Side-chain replacements in a minibinder against ribonuclease P protein

The target is the protein component of ribonuclease P from Chloroflexota.

Target sequence: MKKELRIRKPLDFSHVYTNGRSWVNGLLVLKALHVDNSHESRFGFTVARRTGNTVVRNTVKRRLRESVRHTLVKDGWDMIFVARQKAAVVSYQELRDAVQSILSKANLLTIDRQEKT

Starting binder sequence: QEEEEEDEELIEENPELFLALFRLALELARREHANSDEDDFFVFFPLPDPDGESIVIIFYFRINPNGDAEFSFDIVDAADDEEEEQ

Here is the predicted structure of the unmutated complex.
């Protein structure tokens, strides 16, 4: 029934913001907290309010989510991706490259093909 | 217009809170700068909202070699909420 694992509880978001580690590049902020290696990773997506109106922000959020879905990441983490203002004006490929780059900086990429739904 | 007013309204209605958070964030950034070769520092403040929709203020600092600090900030919704239905 669920397509992807998402962080849903406000307290879980707060926990990541308070206790997680941060990485930033020109397009994105990543806040990630290690939870437990035996759990599938969960994801949150948000967009800086100054990026635009609700339509613009939802479009950027959708593109960001799609970019992360196509990326193999380690399990055991709660990860929040924040799209910064410039993310609204770059190509999809540039956004995908930024997702790869920030996850590489965080050492959260995996090449393990044992990842499941 | 209407969307831009949200950021200005927060600052104008709570200037004392914003200044307190900025001062704390800058102090934290300067401490990290003293212990790091990095030039960029980021500080996050999740803030509760009575309507149940929390925000996070993110401060970005760049501390230049001459000691000048540049800053900017973003305000984001803390939780991911799907608004579009199709």
């Amino acid at each position: 029934m669920k397509k992807e694992l998402r962080i849903r509880k406000p307290l879980d978001f707060s926990h990541v913001y308070t206790n997680g580690r941060s990485w930033v590049n020109g397009l994105l902020v990543l806040k990630a907290l290690h939870v437990d290696n035996s759990h599938e990773s969960r994801f949150g997506f948000t967009v800086a309010r100054r990026t635009g109106n609700t339509v613009v922000r939802n479009t950027v959020k959708r593109r960001l989510r799609e970019s992360v879905r196509h990326t193999l990441v380690k399990d055991g983490w709660d990860m929040i991706f924040v799209a910064r203002q410039k993310a609204a004006v770059v190509s999809y490929q540039e956004l995908r490259d930024a997702v790869q780059s920030i996850l590489s900086k965080a050492n959260l990429l995996t090449i393990d093909r044992q990842e499941k739904t | 217009q209407e969307e831009e007013e949200e950021d200005e309204e927060l600052i104008e209605e709570n200037p004392e809170l914003f200044l307190a958070l900025f001062r704390l964030a800058l102090e934290l950034a300067r401490r990290e700068h003293a212990n790091s070769d990095e030039d960029d520092f980021f500080v996050f403040f999740p803030l509760p909202d009575p309507d149940g929709e929390s925000i996070v203020i993110i401060f970005y600092f760049r501390i230049n070699p001459n000691g000048d600090a540049e800053f900017s900030f973003d305000i984001v919704d803390a939780a991911d909420d799907e608004e579009e239905e199709q």

All structures and effects described here come from computation, not from experiment.

The first variant carries Glu82Thr, in a binder loop where the glutamate forms a salt bridge with target Arg65. Given this replacement, binding is expected to be essentially unaltered, and the starting design remains the baseline. Thr82 only grazes target Arg6, which suggests that the salt bridge contributes little.

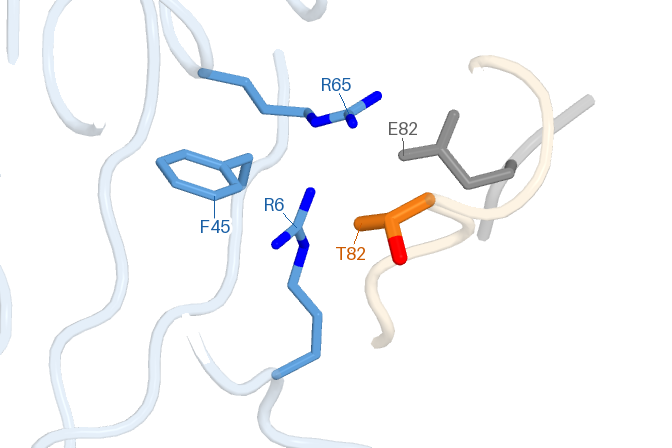
Glu82Thr, with the old side chain in gray, the new one in orange, and target Arg6, Phe45 and Arg65 in blue. These views use one predicted model apiece and draw its polar contacts as dashes; the discussion ignores those that don't recur across predictions.

Ala79Val enlarges a residue in the same loop that rests against target Phe13. The replacement hardly moves predicted binding and is not kept. Valine reaches target Pro10 as well as Phe13, but the added nonpolar contact brings no evident benefit.

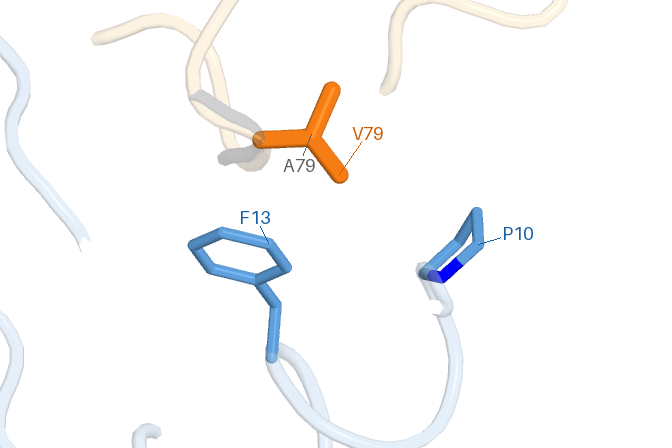
Ala79Val beside target Pro10 and Phe13.

Asp80Val and Glu82Lys together remove acidic groups from this loop. Binder Asp80 forms salt bridges with target Arg6 and Lys61, lies against Phe13 and Phe45, and hydrogen-bonds to the Phe45 backbone, while binder Glu82 pairs with target Arg65. Introducing the pair lowers predicted affinity, and the baseline stands. The binder shifts, its Val80 retains only target Phe13, and its Lys82 finds no lasting partner. Poorer charge matching with a basic surface is a plausible cause, although the two effects are not separated.

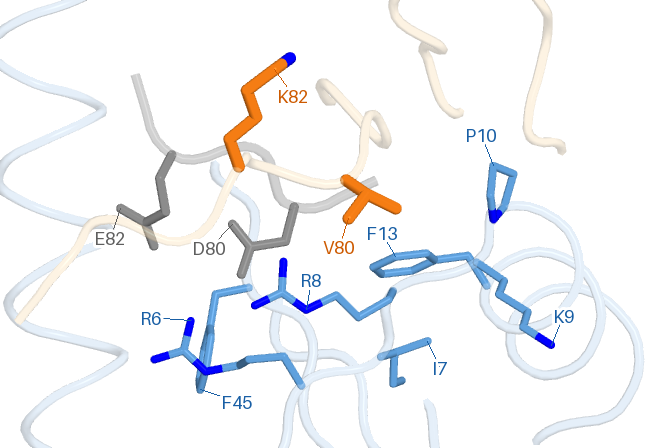
Asp80Val and Glu82Lys, with target Arg6 through Pro10, Phe13 and Phe45.

The next variant combines Phe73Ile, in the third strand where the binder backbone hydrogen-bonds to target Arg50, with Asp80Asn, at the aspartate that bridges to target Arg6 and Lys61. Following these replacements, the modelled complex is less stable, and neither is kept. The binder moves, leaving its Ile73 and Asn80 in marginal contact with target Arg50 and Lys61, respectively. Losing the charge at position 80 may again matter, but the isoleucine could also contribute.

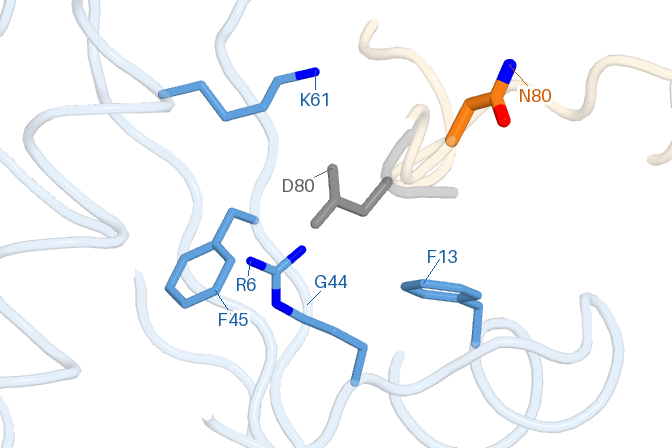
Asp80Asn, with target Arg6, Phe13, Phe45 and Lys61.

Ala78Leu alters a loop residue whose backbone hydrogen-bonds to target Tyr17. With this replacement, the model expects improved binding, and the variant becomes the baseline. Leu78 packs against target Phe13 and Tyr17, while binder Phe44 gains contact with target Tyr17 and binder Ile58 with target Val82. The leucine probably covers aromatic surface that alanine is too short to bury, outweighing the contacts lost at target Thr46.

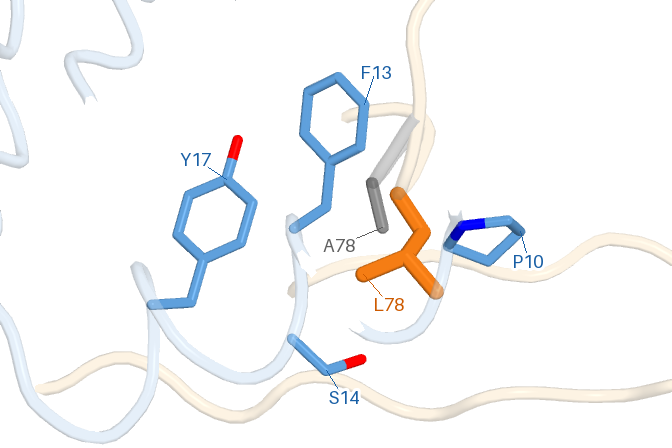
Ala78Leu among target Pro10, Phe13, Ser14 and Tyr17.

Glu9Gln neutralizes a residue in the binder's first helix that has no persistent contact with the target. It makes no appreciable difference to predicted binding and is set aside. The glutamine likewise stays out of the interface.

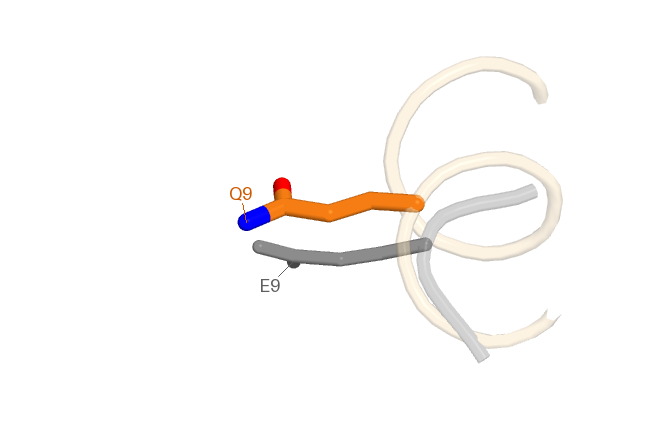
Glu9Gln, with no target residue near enough to draw.

Phe44Leu and Asp74Pro alter the first and third strands. Binder Phe44 lies against target Tyr17, Ser22, Val29 and Lys31, and binder Asp74 touches target Ala48 and forms a salt bridge with Arg50. Introducing both lowers predicted affinity sharply, so the baseline is retained. The variant cannot be placed reliably on the target, and its contacts are unknown. Leucine offers less packing surface than a phenyl ring, and proline removes a charge and tends to distort strands, so either or both could be responsible.

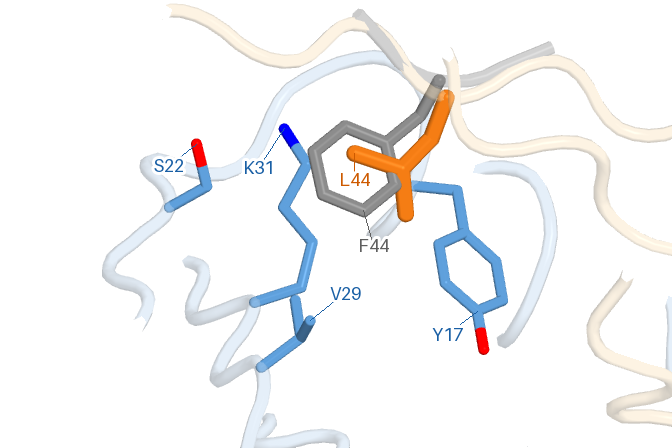
Phe44Leu superimposed on the earlier design's pose, with target Tyr17, Ser22, Val29 and Lys31.

Glu3Pro lies in the binder's N-terminal loop, where the glutamate has no regular target partner. Following this replacement, the computed complex is about equally stable, and the baseline is unchanged. The proline does not engage the target either.

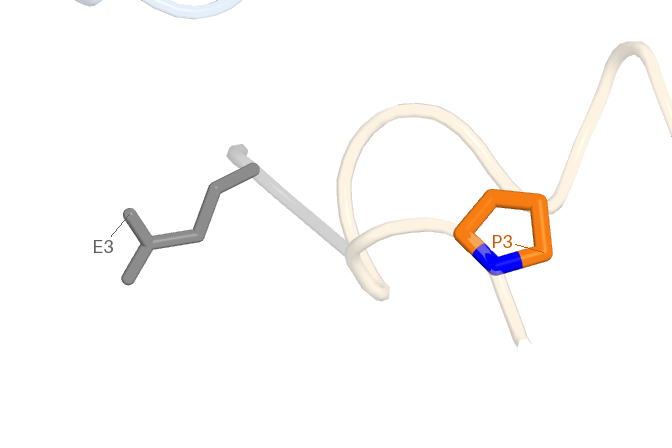
Glu3Pro, with the old binder overlaid on the new pose and no target residue within drawing range.

Val76Ala trims a third-strand residue that touches target Ala48, and the accompanying Ala79Ser adds a hydroxyl to the loop residue against target Phe13. Given the pair, binding is expected to improve, and both join Leu78 in the baseline. Ala76 still meets target Ala48, while Ser79 only brushes target Phe13 and Phe45. The binder settles into a new position, giving up some packing but gaining salt bridges from its Glu38 to target Lys105 and from its Asp40 to target Arg84. Its Phe42 also reaches target Val29. The gain may stem from this repositioning, which cannot be assigned to either replacement alone.

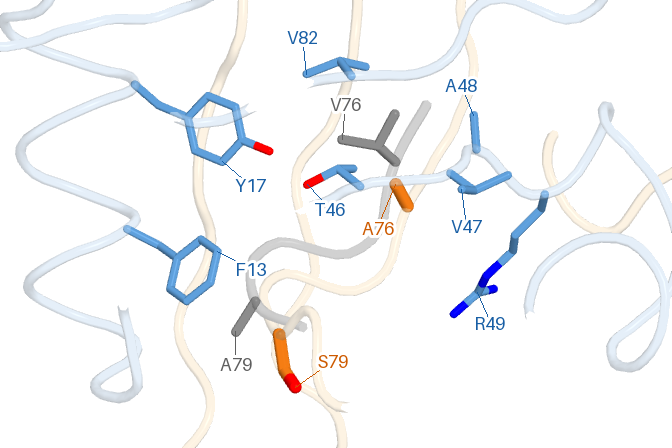
Val76Ala and Ala79Ser, with target Phe13, Tyr17, Thr46 through Arg49, and Val82.

Glu2Thr changes an N-terminal residue outside the interface, and is paired with Leu78Tyr, at the leucine now lying against target Pro10, Phe13 and Tyr17. The combination severely impairs predicted binding and is discarded. Tyr78 touches the same residues and Thr2 remains unengaged, but the salt bridges to target Lys105 and Arg84 disappear, as does the contact of binder Ala76 with target Ala48. Although its effect is not isolated, the bulkier, more polar tyrosine may disturb how the rest of the binder seats.

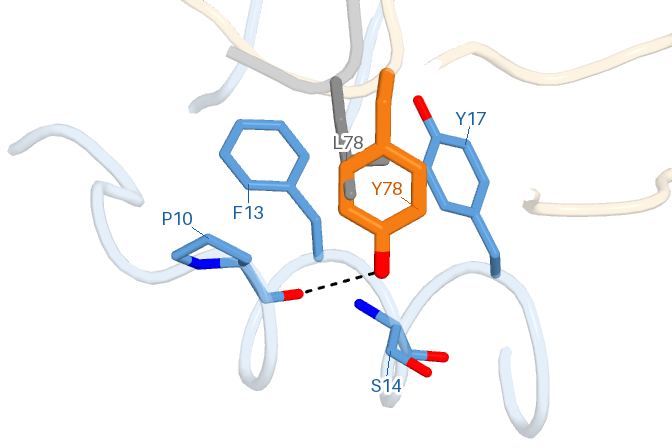
Leu78Tyr among target Pro10, Phe13, Ser14 and Tyr17.

Ser54Arg replaces a small loop residue that sits against target Pro10. Introducing it lowers predicted affinity, so serine stays. Arginine scarcely reaches that proline, and the losses elsewhere include the salt bridge from binder Asp40 to target Arg84. A long cationic side chain probably suits neither this close approach nor so basic a target.

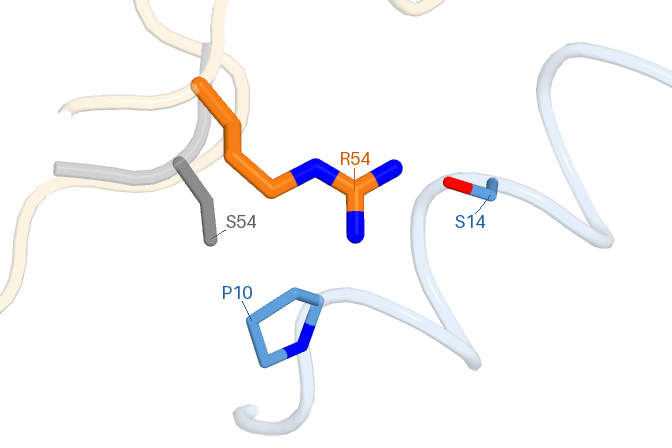
Ser54Arg near target Pro10 and Ser14.

Asp7Glu lengthens an acidic residue in the first helix that lacks a consistent target contact. After this replacement, the modelled complex is about as stable as the baseline, which is kept. Glutamate just reaches target Arg50, apparently too loosely to matter.

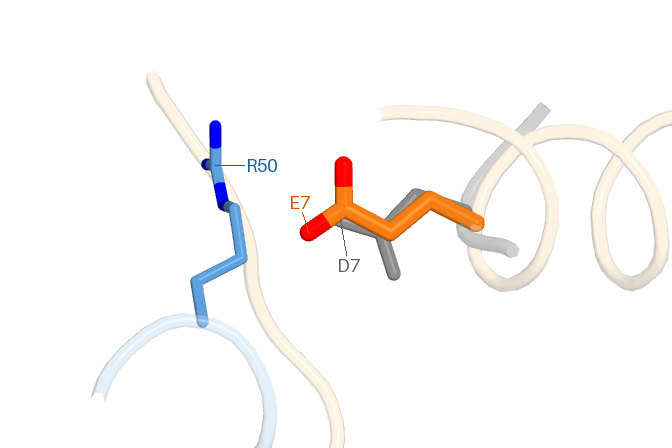
Asp7Glu near target Arg50.

Glu6Leu, at a first-helix position with no settled contact, is combined with Glu53Gln, at a loop residue that forms a salt bridge with target Arg49. Given both, the model expects much the same binding, and neither is adopted. Gln53 only skims the arginine, while binder Leu6 now packs against it. The new packing may offset the lost salt bridge, or both may be minor.

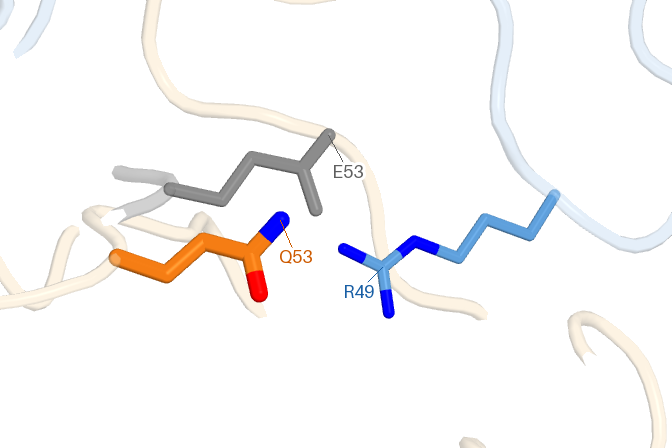
Glu53Gln beside target Arg49.

Phe42Tyr and Asp80Asn are made together. Binder Phe42, in the first strand, contacts target Val24, Val29 and Arg84, and binder Asp80 now pairs with target Arg6 and touches Phe13. The variant leaves predicted binding about level and is not carried forward. Tyr42 preserves the packing and adds a hydrogen bond to target Arg84, whereas Asn80 has only a glancing contact with target Lys61. Either the hydrogen bond compensates, or the charge at position 80 matters less in this pose.

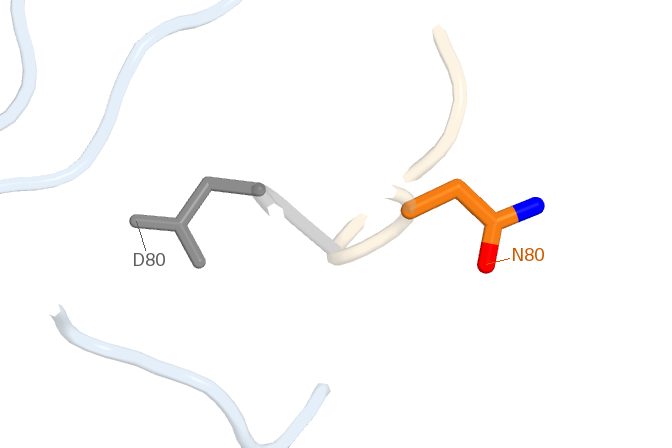
Asp80Asn, with the old binder overlaid on the new pose and no target residue close enough to show.

Glu3Pro, still outside the interface, is next combined with Phe73Leu, at a third-strand residue that now only grazes target Arg50. Introducing the pair raises predicted affinity, and the variant becomes the baseline. Pro3 stays clear of the target and Leu73 remains at its margin, so the contacts do not explain the gain. The neutral result for Glu3Pro alone points toward the leucine, although that comparison used an earlier baseline.

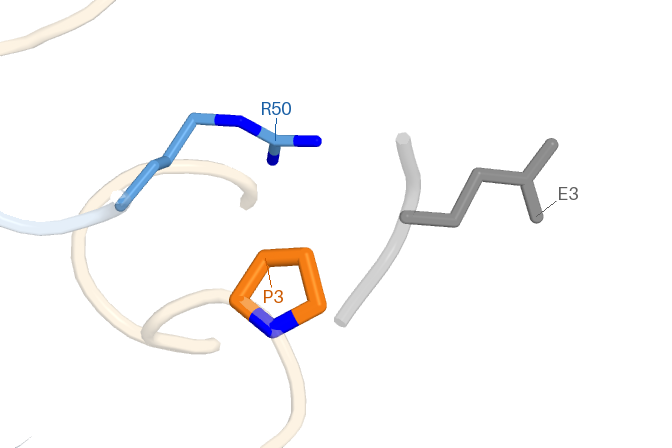
Glu3Pro, with the old binder overlaid on the new pose and target Arg50 shown.

Leu10Met and Phe71Trp change residues in the first helix and third strand, neither in sustained contact with the target. Following these replacements, the computed stability of the complex is much the same, and the baseline holds. Neither new side chain engages the target, and a salt bridge from binder Asp7 to target Arg49 is lost without evident cost.

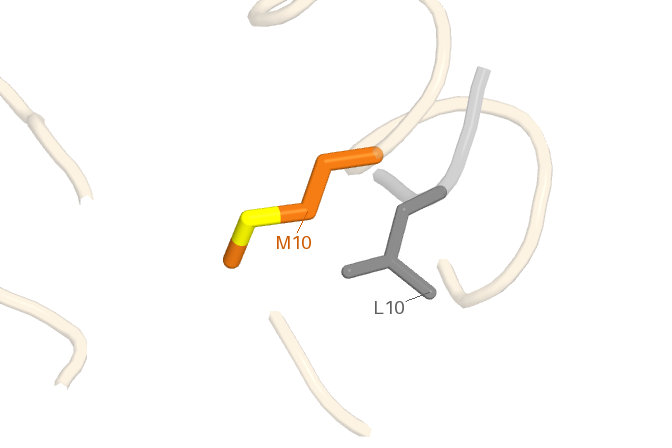
Leu10Met, with no target residue near enough to draw.

The best design overall carries Glu3Pro, Phe73Leu, Val76Ala, Ala78Leu and Ala79Ser. It is predicted to bind far better than the starting design, and its interface is modelled with confidence.

Final binder sequence: QEPEEEDEELIEENPELFLALFRLALELARREHANSDEDDFFVFFPLPDPDGESIVIIFYFRINPNGDAEFSLDIADLSDDEEEEQ

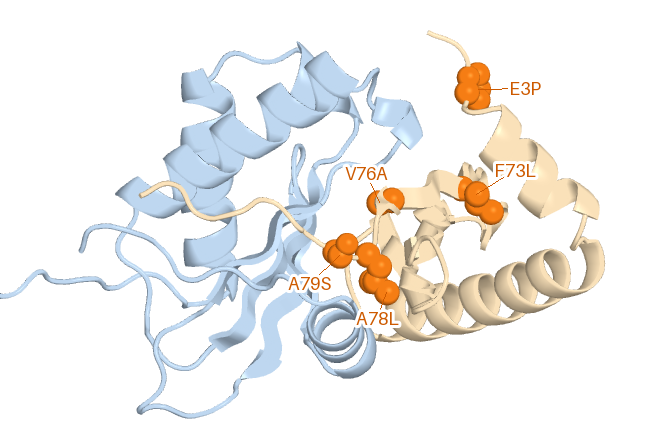
The whole final complex, with the target in pale blue, the binder in pale orange, and side chains that differ from the start as orange spheres.

The predictions favor a nonpolar center bordered by acidic residues. At binder position 78, leucine covers target Pro10, Phe13, Ser14 and Tyr17 and outperforms alanine. Aromatic rings at binder positions 42 and 44 cover the target's strand surface around Val24, Val29 and Val82. Along the binder's third strand, Asp74 and the Ile75 backbone hydrogen-bond to the target backbone around Arg49. Small residues are favored at 76 and 79, as an alanine and serine pair, as is leucine at 73 alongside proline at 3. Around this center, binder Glu38, Asp40, Asp77, Asp80 and Glu84 pair with target Lys105, Arg84, Arg49, Arg6 and Arg8, respectively.

The predictions argue against arginine at binder position 54 and, on the evidence of paired replacements only, against tyrosine at 78 and leucine at 44 together with proline at 74. Aspartate is the safer choice at 80, since no variant lacking it improves predicted binding. The replacements tried in the first helix offer no apparent benefit.